Engineer: Which surface does this minibinder cover on the organic hydroperoxide resistance protein from Streptosporangiaceae?

The target sequence is MNHDARPDPQRPGTTVASDYSGPGVEAETAGDGAAPRDASGEADGYSTLYTARASSRGGRTGRVTAEGGTLDLEMRAPRELGGPGGAVDPEQLLAAAYAACFHNSLELVAGRGGVDTGGASVDAAVELRKRGKSDDYAIGVELTVHLPQADPETARRLTEQAHRHCPYSKALLSGVEVGVHVA

The starting binder is GRYADTYELLEGLDRGNSVVRVRRNLDTGEVIVSIAILPREPDDAGDDEATRSRILARARAFFARVSQ

Folding the sequences together gives this model.
């Protein structure tokens, strides 16, 4: 299963219910087709809708590319970490992906409640953190949601609902299965 | 911190590994909502009291720093 399996306008298959509008999800057929088997990989009740693929070559002085040619970025360490700057780093990539993904979740949850999110924006800050003097690194994240047409109570409610819906928020707070293979 | 001279804090909510802050811009009146998130670490898997206490202490230290 890969990116090429994504349907075109004739979209056979399952229509995803309106409670999710994250990256790569499109409305297809109503979602009660064959139940997932007790086979590995999909026993959690999810089915795969879309897979994005990217590659890193050359490490911190190299490039990151996405399948299909839609992303092709030079990689350099930021000046704050002693690098030359002037190009992309992994923290920026995560910040951009998270901001976009969270914004999609925000639009979904607002639409369910009939709230206009016109003019909204989402900022993401990804902090690279180090524990002690070891090479034990971790991240911290701050999302900032601008809802210029919402009162404070509505803004808080929508933001918390988006946080519960967003797949990246779920991944960071609850974890995801990660397969790692070495040749 | 980065908010103190520009924003009024309206509400602060603790959600375990995340903290929500609702603020209003003192100049424009625009509302923003921030969520600070400290991702789970591999050894946060337990559901015992020591694990929950460690997660909370780590989260509060981080949130105190970034919210100032």
């Amino acid at each position: 299963m890969n990116h090429d399996a994504r349907p075109d306008p004739q979209r056979p298959g399952t229509t995803v219910a309106s409670d999710y509008s994250g990256p790569g999800v499109e409305a297809e057929t109503a979602g009660d087709g064959a139940a997932p088997r007790d086979a590995s990989g999909e026993a959690d009740g999810y089915s795969t809708l879309y897979t994005a693929r990217a590659s890193s070559r050359g490490g911190r002085t190299g490039r990151v590319t996405a399948e299909g040619g839609t992303l092709d970025l030079e990689m350099r360490a930021p000046r704050e970490l002693g690098g030359p700057g002037g190009a992309v780093d992994p923290e920026q990539l995560l910040a951009a992906a998270y901001a976009a993904c969270f914004h999609n979740s925000l639009e979904l949850v607002a639409g369910r409640g009939g709230v206009d999110t016109g003019g909204a924006s989402v900022d993401a800050a990804v902090e690279l953190r180090k524990r002690g003097k070891s090479d034990d690194y971790a991240i911290g994240v701050e999302l900032t949601v601008h809802l210029p047409q919402a009162d404070p109570e509505t803004a808080r409610r929508l933001t918390e609902q988006a946080h519960r819906h967003c797949p990246y928020s779920k991944a960071l707070l609850s974890g995801v299965e990660v397969g790692v293979h070495v040749a | 911190g980065r908010y103190a001279d520009t924003y009024e804090l309206l509400e602060g909510l603790d959600r375990g590994n995340s903290v929500v802050r609702v603020r209003r811009n003192l100049d424009t009146g625009e509302v923003i909502v921030s969520i600070a998130i400290l991702p789970r670490e591999p050894d946060d898997a337990g559901d015992d009291e020591a694990t929950r206490s460690r997660i909370l202490a780590r989260a509060r230290a981080f949130f105190a720093r970034v919210s100032q």

Analyst: It covers a sheet edge and the neighboring helices. The binder's third strand pairs with the target strand running from V141 to V145, and its helix lies over the sheet near the target's E127. All structures and outcomes here are computed, not measured.

Engineer: Predict the consequence of V to M at binder position 20 for target engagement.

Analyst: Probably stronger engagement. On the binder's second strand, V20 only grazes the target's E160, whereas methionine rests against both T159 and E160. Its extra length plausibly bridges the gap to that helix. This mutant becomes the current lead.

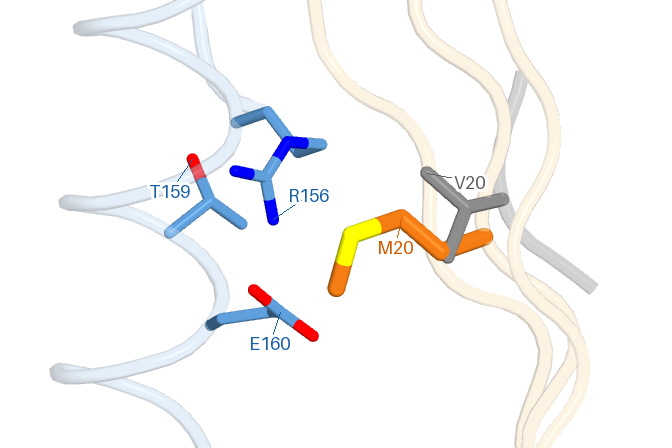
V to M at position 20 near target R156, T159 and E160, with the old side chain gray, the new one orange and target residues blue. Here and below, any dashes link polar atoms that lie close in one sampled model; a bond that most other predictions lack is treated as absent in the text.

Engineer: What happens to binding if we go with F to L at position 62?

Analyst: Predicted binding gets much weaker. From the binder's helix, F62 covers the target's E127, G140 and V141, while leucine just brushes E127. Glycine leaves an open patch on a sheet, which a flat ring probably covers better.

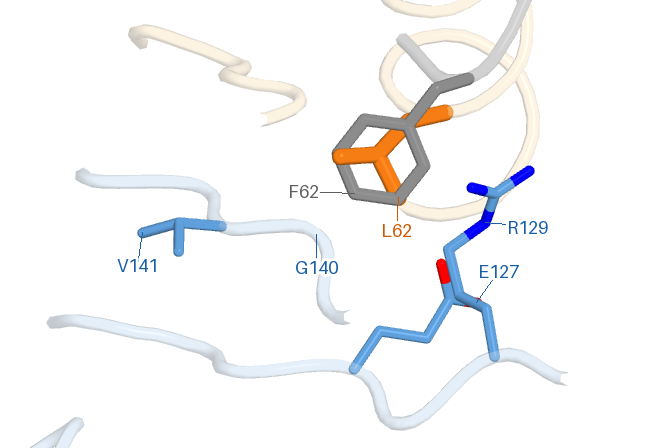
F to L at position 62, with target E127, R129, G140 and V141.

Engineer: Say whether L to Q at position 38 hurts or helps.

Analyst: It hurts the prediction badly. L38, on the third strand, leans against the target's R129. Glutamine hydrogen-bonds to that arginine instead, but the binder shifts and its N17 loses contact with the target's L172 and L173. The new bond apparently cannot compensate.

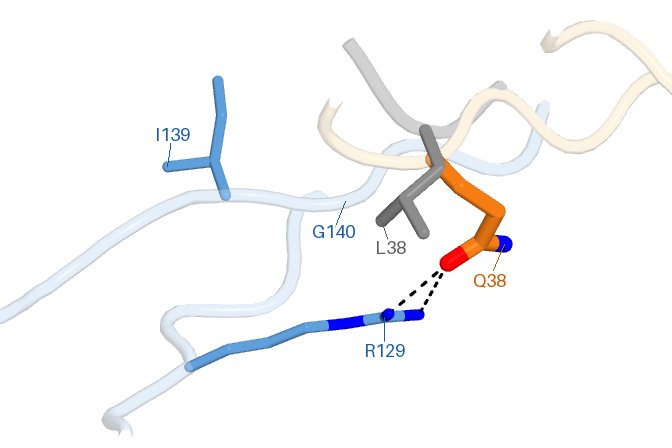
L to Q at position 38, with target R129, I139 and G140.

Engineer: Does I to K at position 35 raise binding?

Analyst: It doesn't; it lowers predicted binding sharply. I35 pairs its backbone with the target's L143 and nestles among F102, L143, T159 and H163. With lysine, no reliable placement of the binder emerges. Burying a charge in that largely nonpolar site is the likely problem.

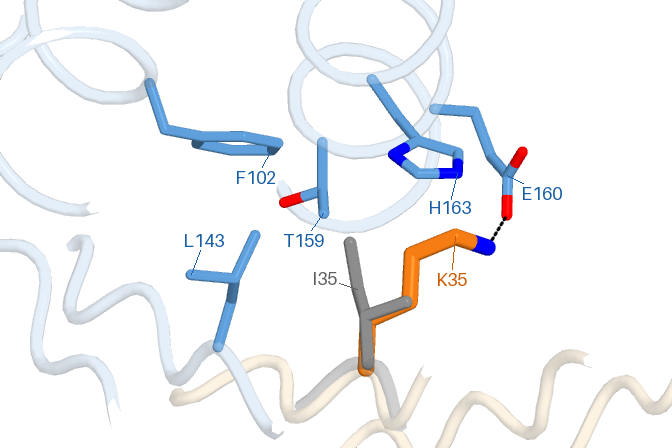
I to K at position 35, with target F102, L143, T159 and H163.

Engineer: What do you predict for V to Q at position 31, F to R at 63 and V to N at 66 together?

Analyst: Probably far weaker engagement. On the third strand, Q31 still meets the target's P152 but loses valine's contact with A155 and its backbone bond to L147. In the helix, R63 forms a salt bridge with the target's E142 where phenylalanine had no stable contact, while N66 largely lets go of E142. The binder also moves, and no single replacement can be blamed.

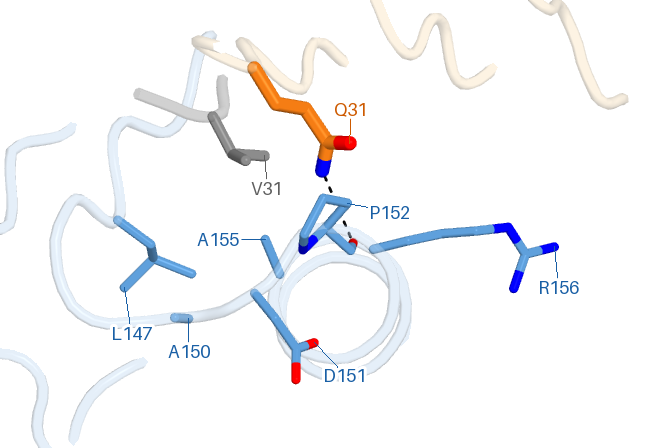
V to Q at position 31, with target L147, P152 and A155.

Engineer: What happens with L to Q at position 13, D to P at 14 and I to T at 32?

Analyst: Predicted binding improves. In the binder's loop, residue 13 moves from the target's E160 to L173, and P14 lightly touches L173 and S174, where aspartate had no lasting contact. On the third strand, T32 keeps isoleucine's contacts with the target's T144 and H146. The binder's R15 gains a backbone bond to L173, and its E8 a salt bridge to R156. Proline may steady the loop, but the credit belongs to the group, and all three replacements enter the current lead.

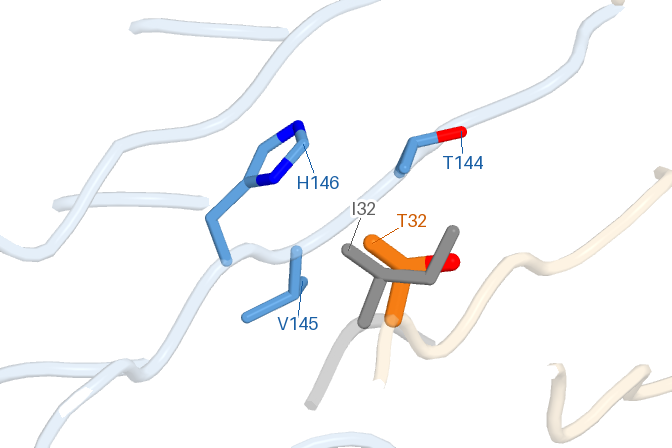
I to T at position 32, with target T144, V145 and H146.

Engineer: Do R to K at position 15, V to A at 22 and F to L at 62 hurt or help?

Analyst: Together they are expected to hurt. K15 preserves the loop's backbone bond to the target's L173. On the second strand, A22 no longer reaches the target's R156, and L62 gives up G140 and V141. Lost packing is a plausible cause, though the shares are unresolved.

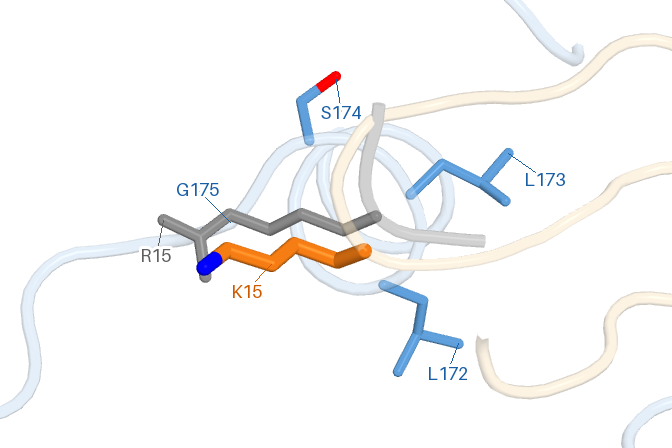
R to K at position 15, with target L173, S174 and G175.

Engineer: Say whether F to W at position 62 raises binding.

Analyst: It doesn't; predicted binding falls. Tryptophan stays on the target's G140 and V141 but loses phenylalanine's contacts with E127 and E142. The binder's R21 also loses its salt bridge to E142. Being aromatic seems insufficient if the ring's shape differs.

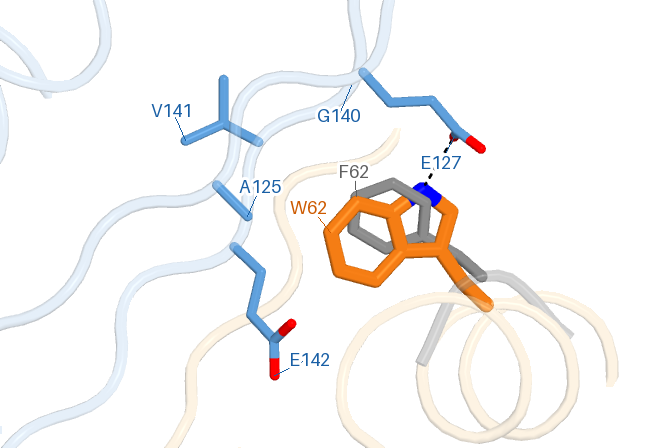
F to W at position 62, with target E127, G140, V141 and E142.

Engineer: Predict the consequence of Q to G at position 13.

Analyst: Probably stronger engagement. Glutamine rests on the target's L173 and glycine scarcely reaches it, so the contacts don't explain the gain. Glycine may ease the loop's backbone geometry, but that is conjecture. G13 joins the current lead.

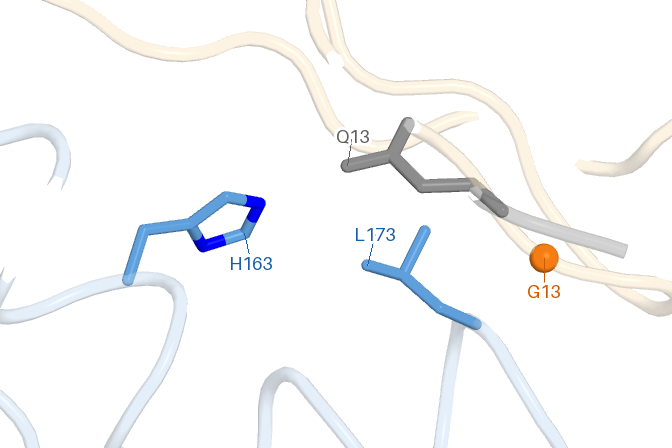
Q to G at position 13, with target H163 and L173.

Engineer: What if we go with G to F at position 16, A to Q at 36 and F to Y at 62?

Analyst: Modelled binding gets weaker. On the second strand, F16 meets the target's L172 but loses glycine's backbone bond to L173, as does the binder's R15. On the third strand, Q36 hydrogen-bonds to the target's E142, where alanine only skimmed V141. Y62 hydrogen-bonds to E127 but leaves G140, V141 and E142. The losses may outweigh the new bonds, though no replacement is isolated.

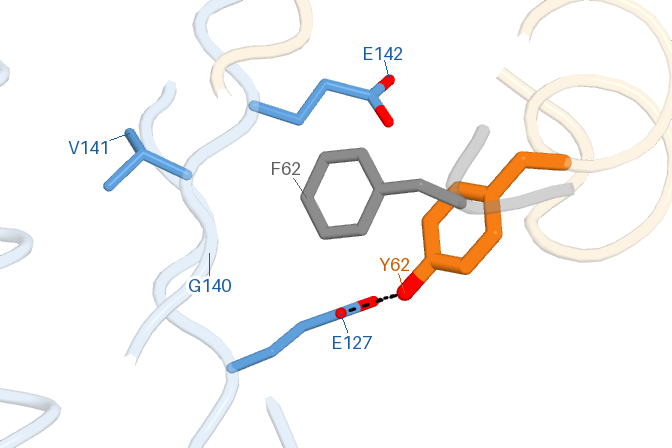
F to Y at position 62, with target E127, G140, V141 and E142.

Engineer: Does F to E at position 62 hurt or help?

Analyst: It is predicted to hurt. Glutamate makes a salt bridge with the target's R129, but sits near the similarly charged E127 and abandons the ring's packing. This patch seems to value coverage above a charge pair.

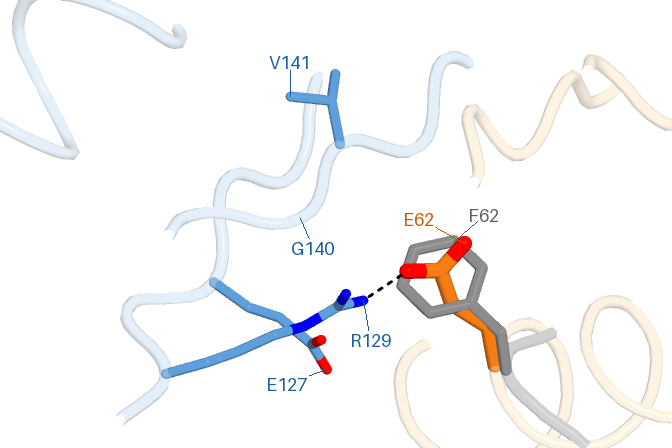
F to E at position 62, with the old binder overlaid on the new pose and target E127, R129, G140 and V141.

Engineer: Does V to K at position 66 raise binding?

Analyst: It doesn't; predicted binding drops steeply. Like valine, lysine reaches from the helix to the target's E127 and E142, and it adds a salt bridge to E127. Elsewhere, the binder's R21 loses E142, V33 loses R156 and S34 loses its packing against T144. The long, charged side chain may unsettle the wider fit.

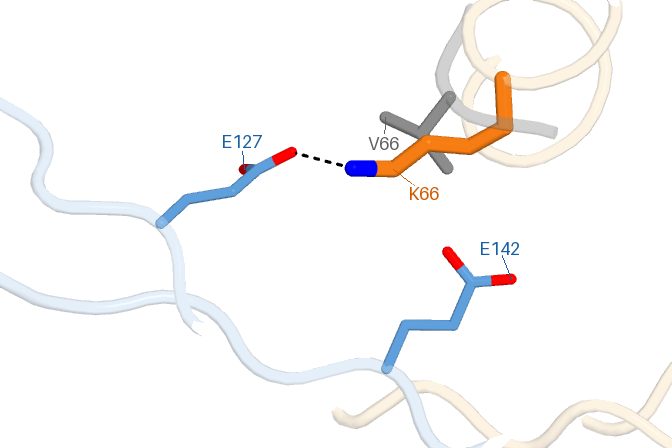
V to K at position 66, with the old binder overlaid on the new pose and target E127 and E142.

Engineer: What do you predict for F to L at position 62 alone, in the current lead?

Analyst: Probably weaker engagement. Leucine keeps the target's G140 and E142 but loses E127 and V141, and the binder's S67 loses its hydrogen bond to E142. Again, leucine seems unable to span the patch.

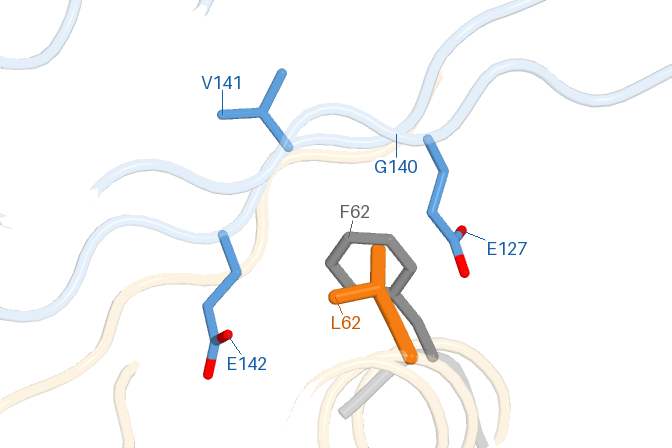
F to L at position 62, with target E127, G140, V141 and E142.

Engineer: What happens to binding with L to W at position 38?

Analyst: It gets weaker in the prediction. Leucine now only grazes the target's G140, and tryptophan merely grazes I139 and G140. The added bulk finds little to hold, but these contacts don't explain the decline.

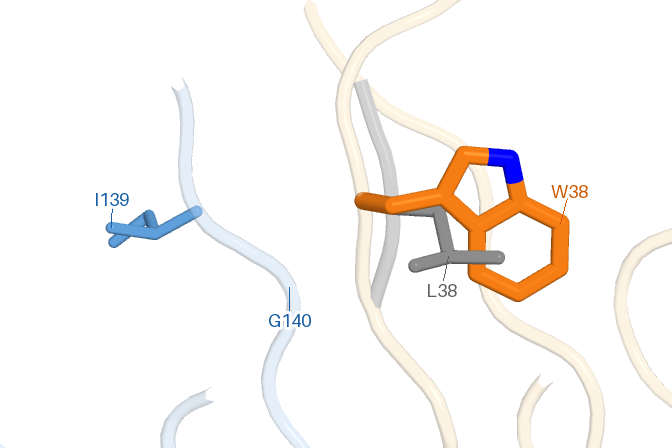
L to W at position 38, with target I139 and G140.

Engineer: Say whether I to M at position 37 hurts or helps.

Analyst: It hurts predicted binding. On the third strand, I37 sits among the target's Y98, V141, L143, H163 and L172. Methionine retains the backbone bond to V141 and most of that packing, but loses L172. Isoleucine's branched, less flexible shape probably fits this pocket better.

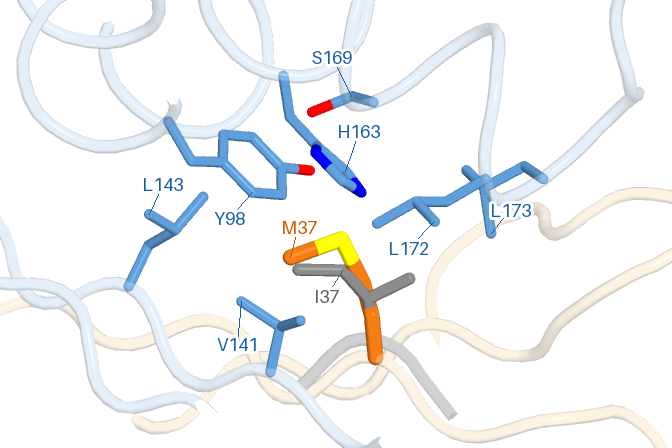
I to M at position 37, with target Y98, V141, L143, H163 and L172.

Engineer: Do S to P at position 18, M to F at 20 and V to I at 66 raise binding?

Analyst: They don't; they are predicted to lower it greatly. P18 touches the target's H163 and L173 but loses serine's hydrogen bond to H163. F20 moves from R156 to T159, E160 and H163, and I66 trades E127 for A125. The binder's I37 also loses packing against V141 and L143. Proline lacks a backbone NH and could distort the second strand, but its effect can't be separated from the others.

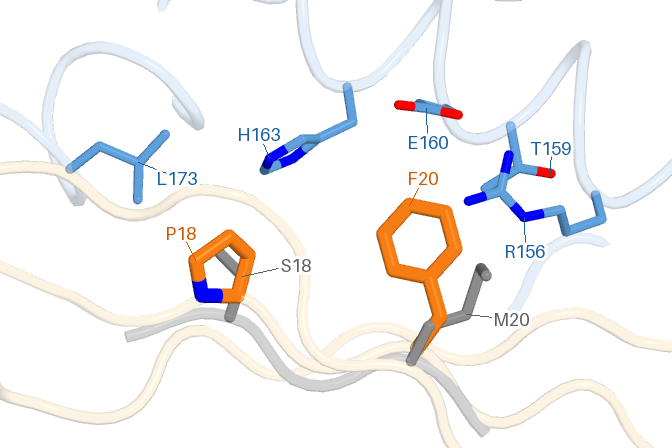
M to F at position 20 and S to P at 18, with target R156, T159, E160, H163 and L173.

Engineer: Predict the consequence of G to Y at position 13.

Analyst: Probably no change in engagement. Where glycine hardly meets the target, tyrosine lies against H163, R164 and L173 and hydrogen-bonds to R164. Those contacts may just offset the loss of glycine's flexibility. The current lead keeps G13.

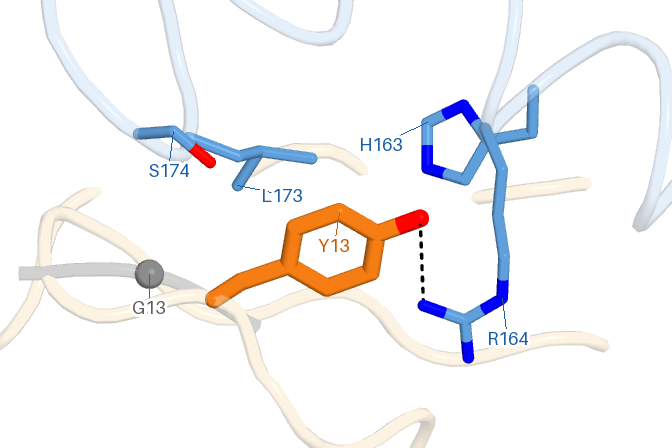
G to Y at position 13, with target H163, R164 and L173.

Engineer: What happens if we go with M to L at position 20?

Analyst: Nothing really; predicted binding is roughly unchanged. Methionine now rests on the target's R156, and leucine does the same. Either can presumably lie along arginine's nonpolar stem. M20 stays.

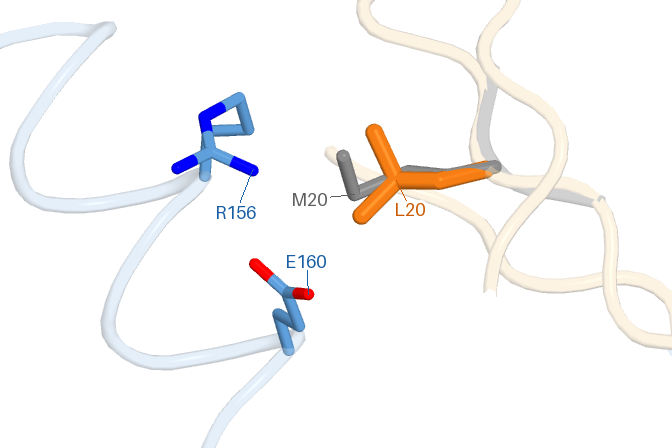
M to L at position 20, with target R156 and E160.

Engineer: Which design comes out best overall?

Analyst: The one carrying G13, P14, M20 and T32. Its predicted binding is far better than the starting binder's, and its interface is modelled with confidence.

Its sequence is GRYADTYELLEGGPRGNSVMRVRRNLDTGEVTVSIAILPREPDDAGDDEATRSRILARARAFFARVSQ

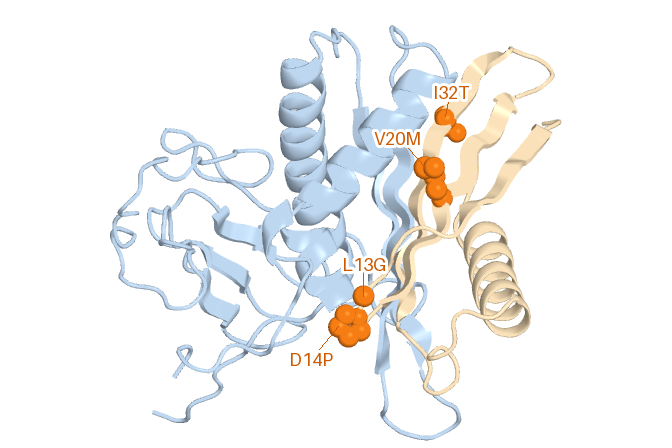
The whole final complex, with the target pale blue, the binder pale orange and side chains that differ from the start as orange spheres.

Engineer: So what does this target want from a binder?

Analyst: The predictions favor a strand whose positions 33, 35 and 37 pair with the target's V145, L143 and V141 and present branched, nonpolar side chains, notably I35 and I37. From the binder's helix, they favor phenylalanine at 62 over the target's G140, and valine over lysine at 66. Methionine or leucine suits position 20, and leucine suits 38. In the best design, the binder's R15 and G16 also bond to the backbone of the target's L173, while nearby position 13 accepts glycine or tyrosine.

The predictions disfavor a charge at 35, a smaller or larger side chain at 62, and trading nonpolar packing for a lone hydrogen bond or salt bridge.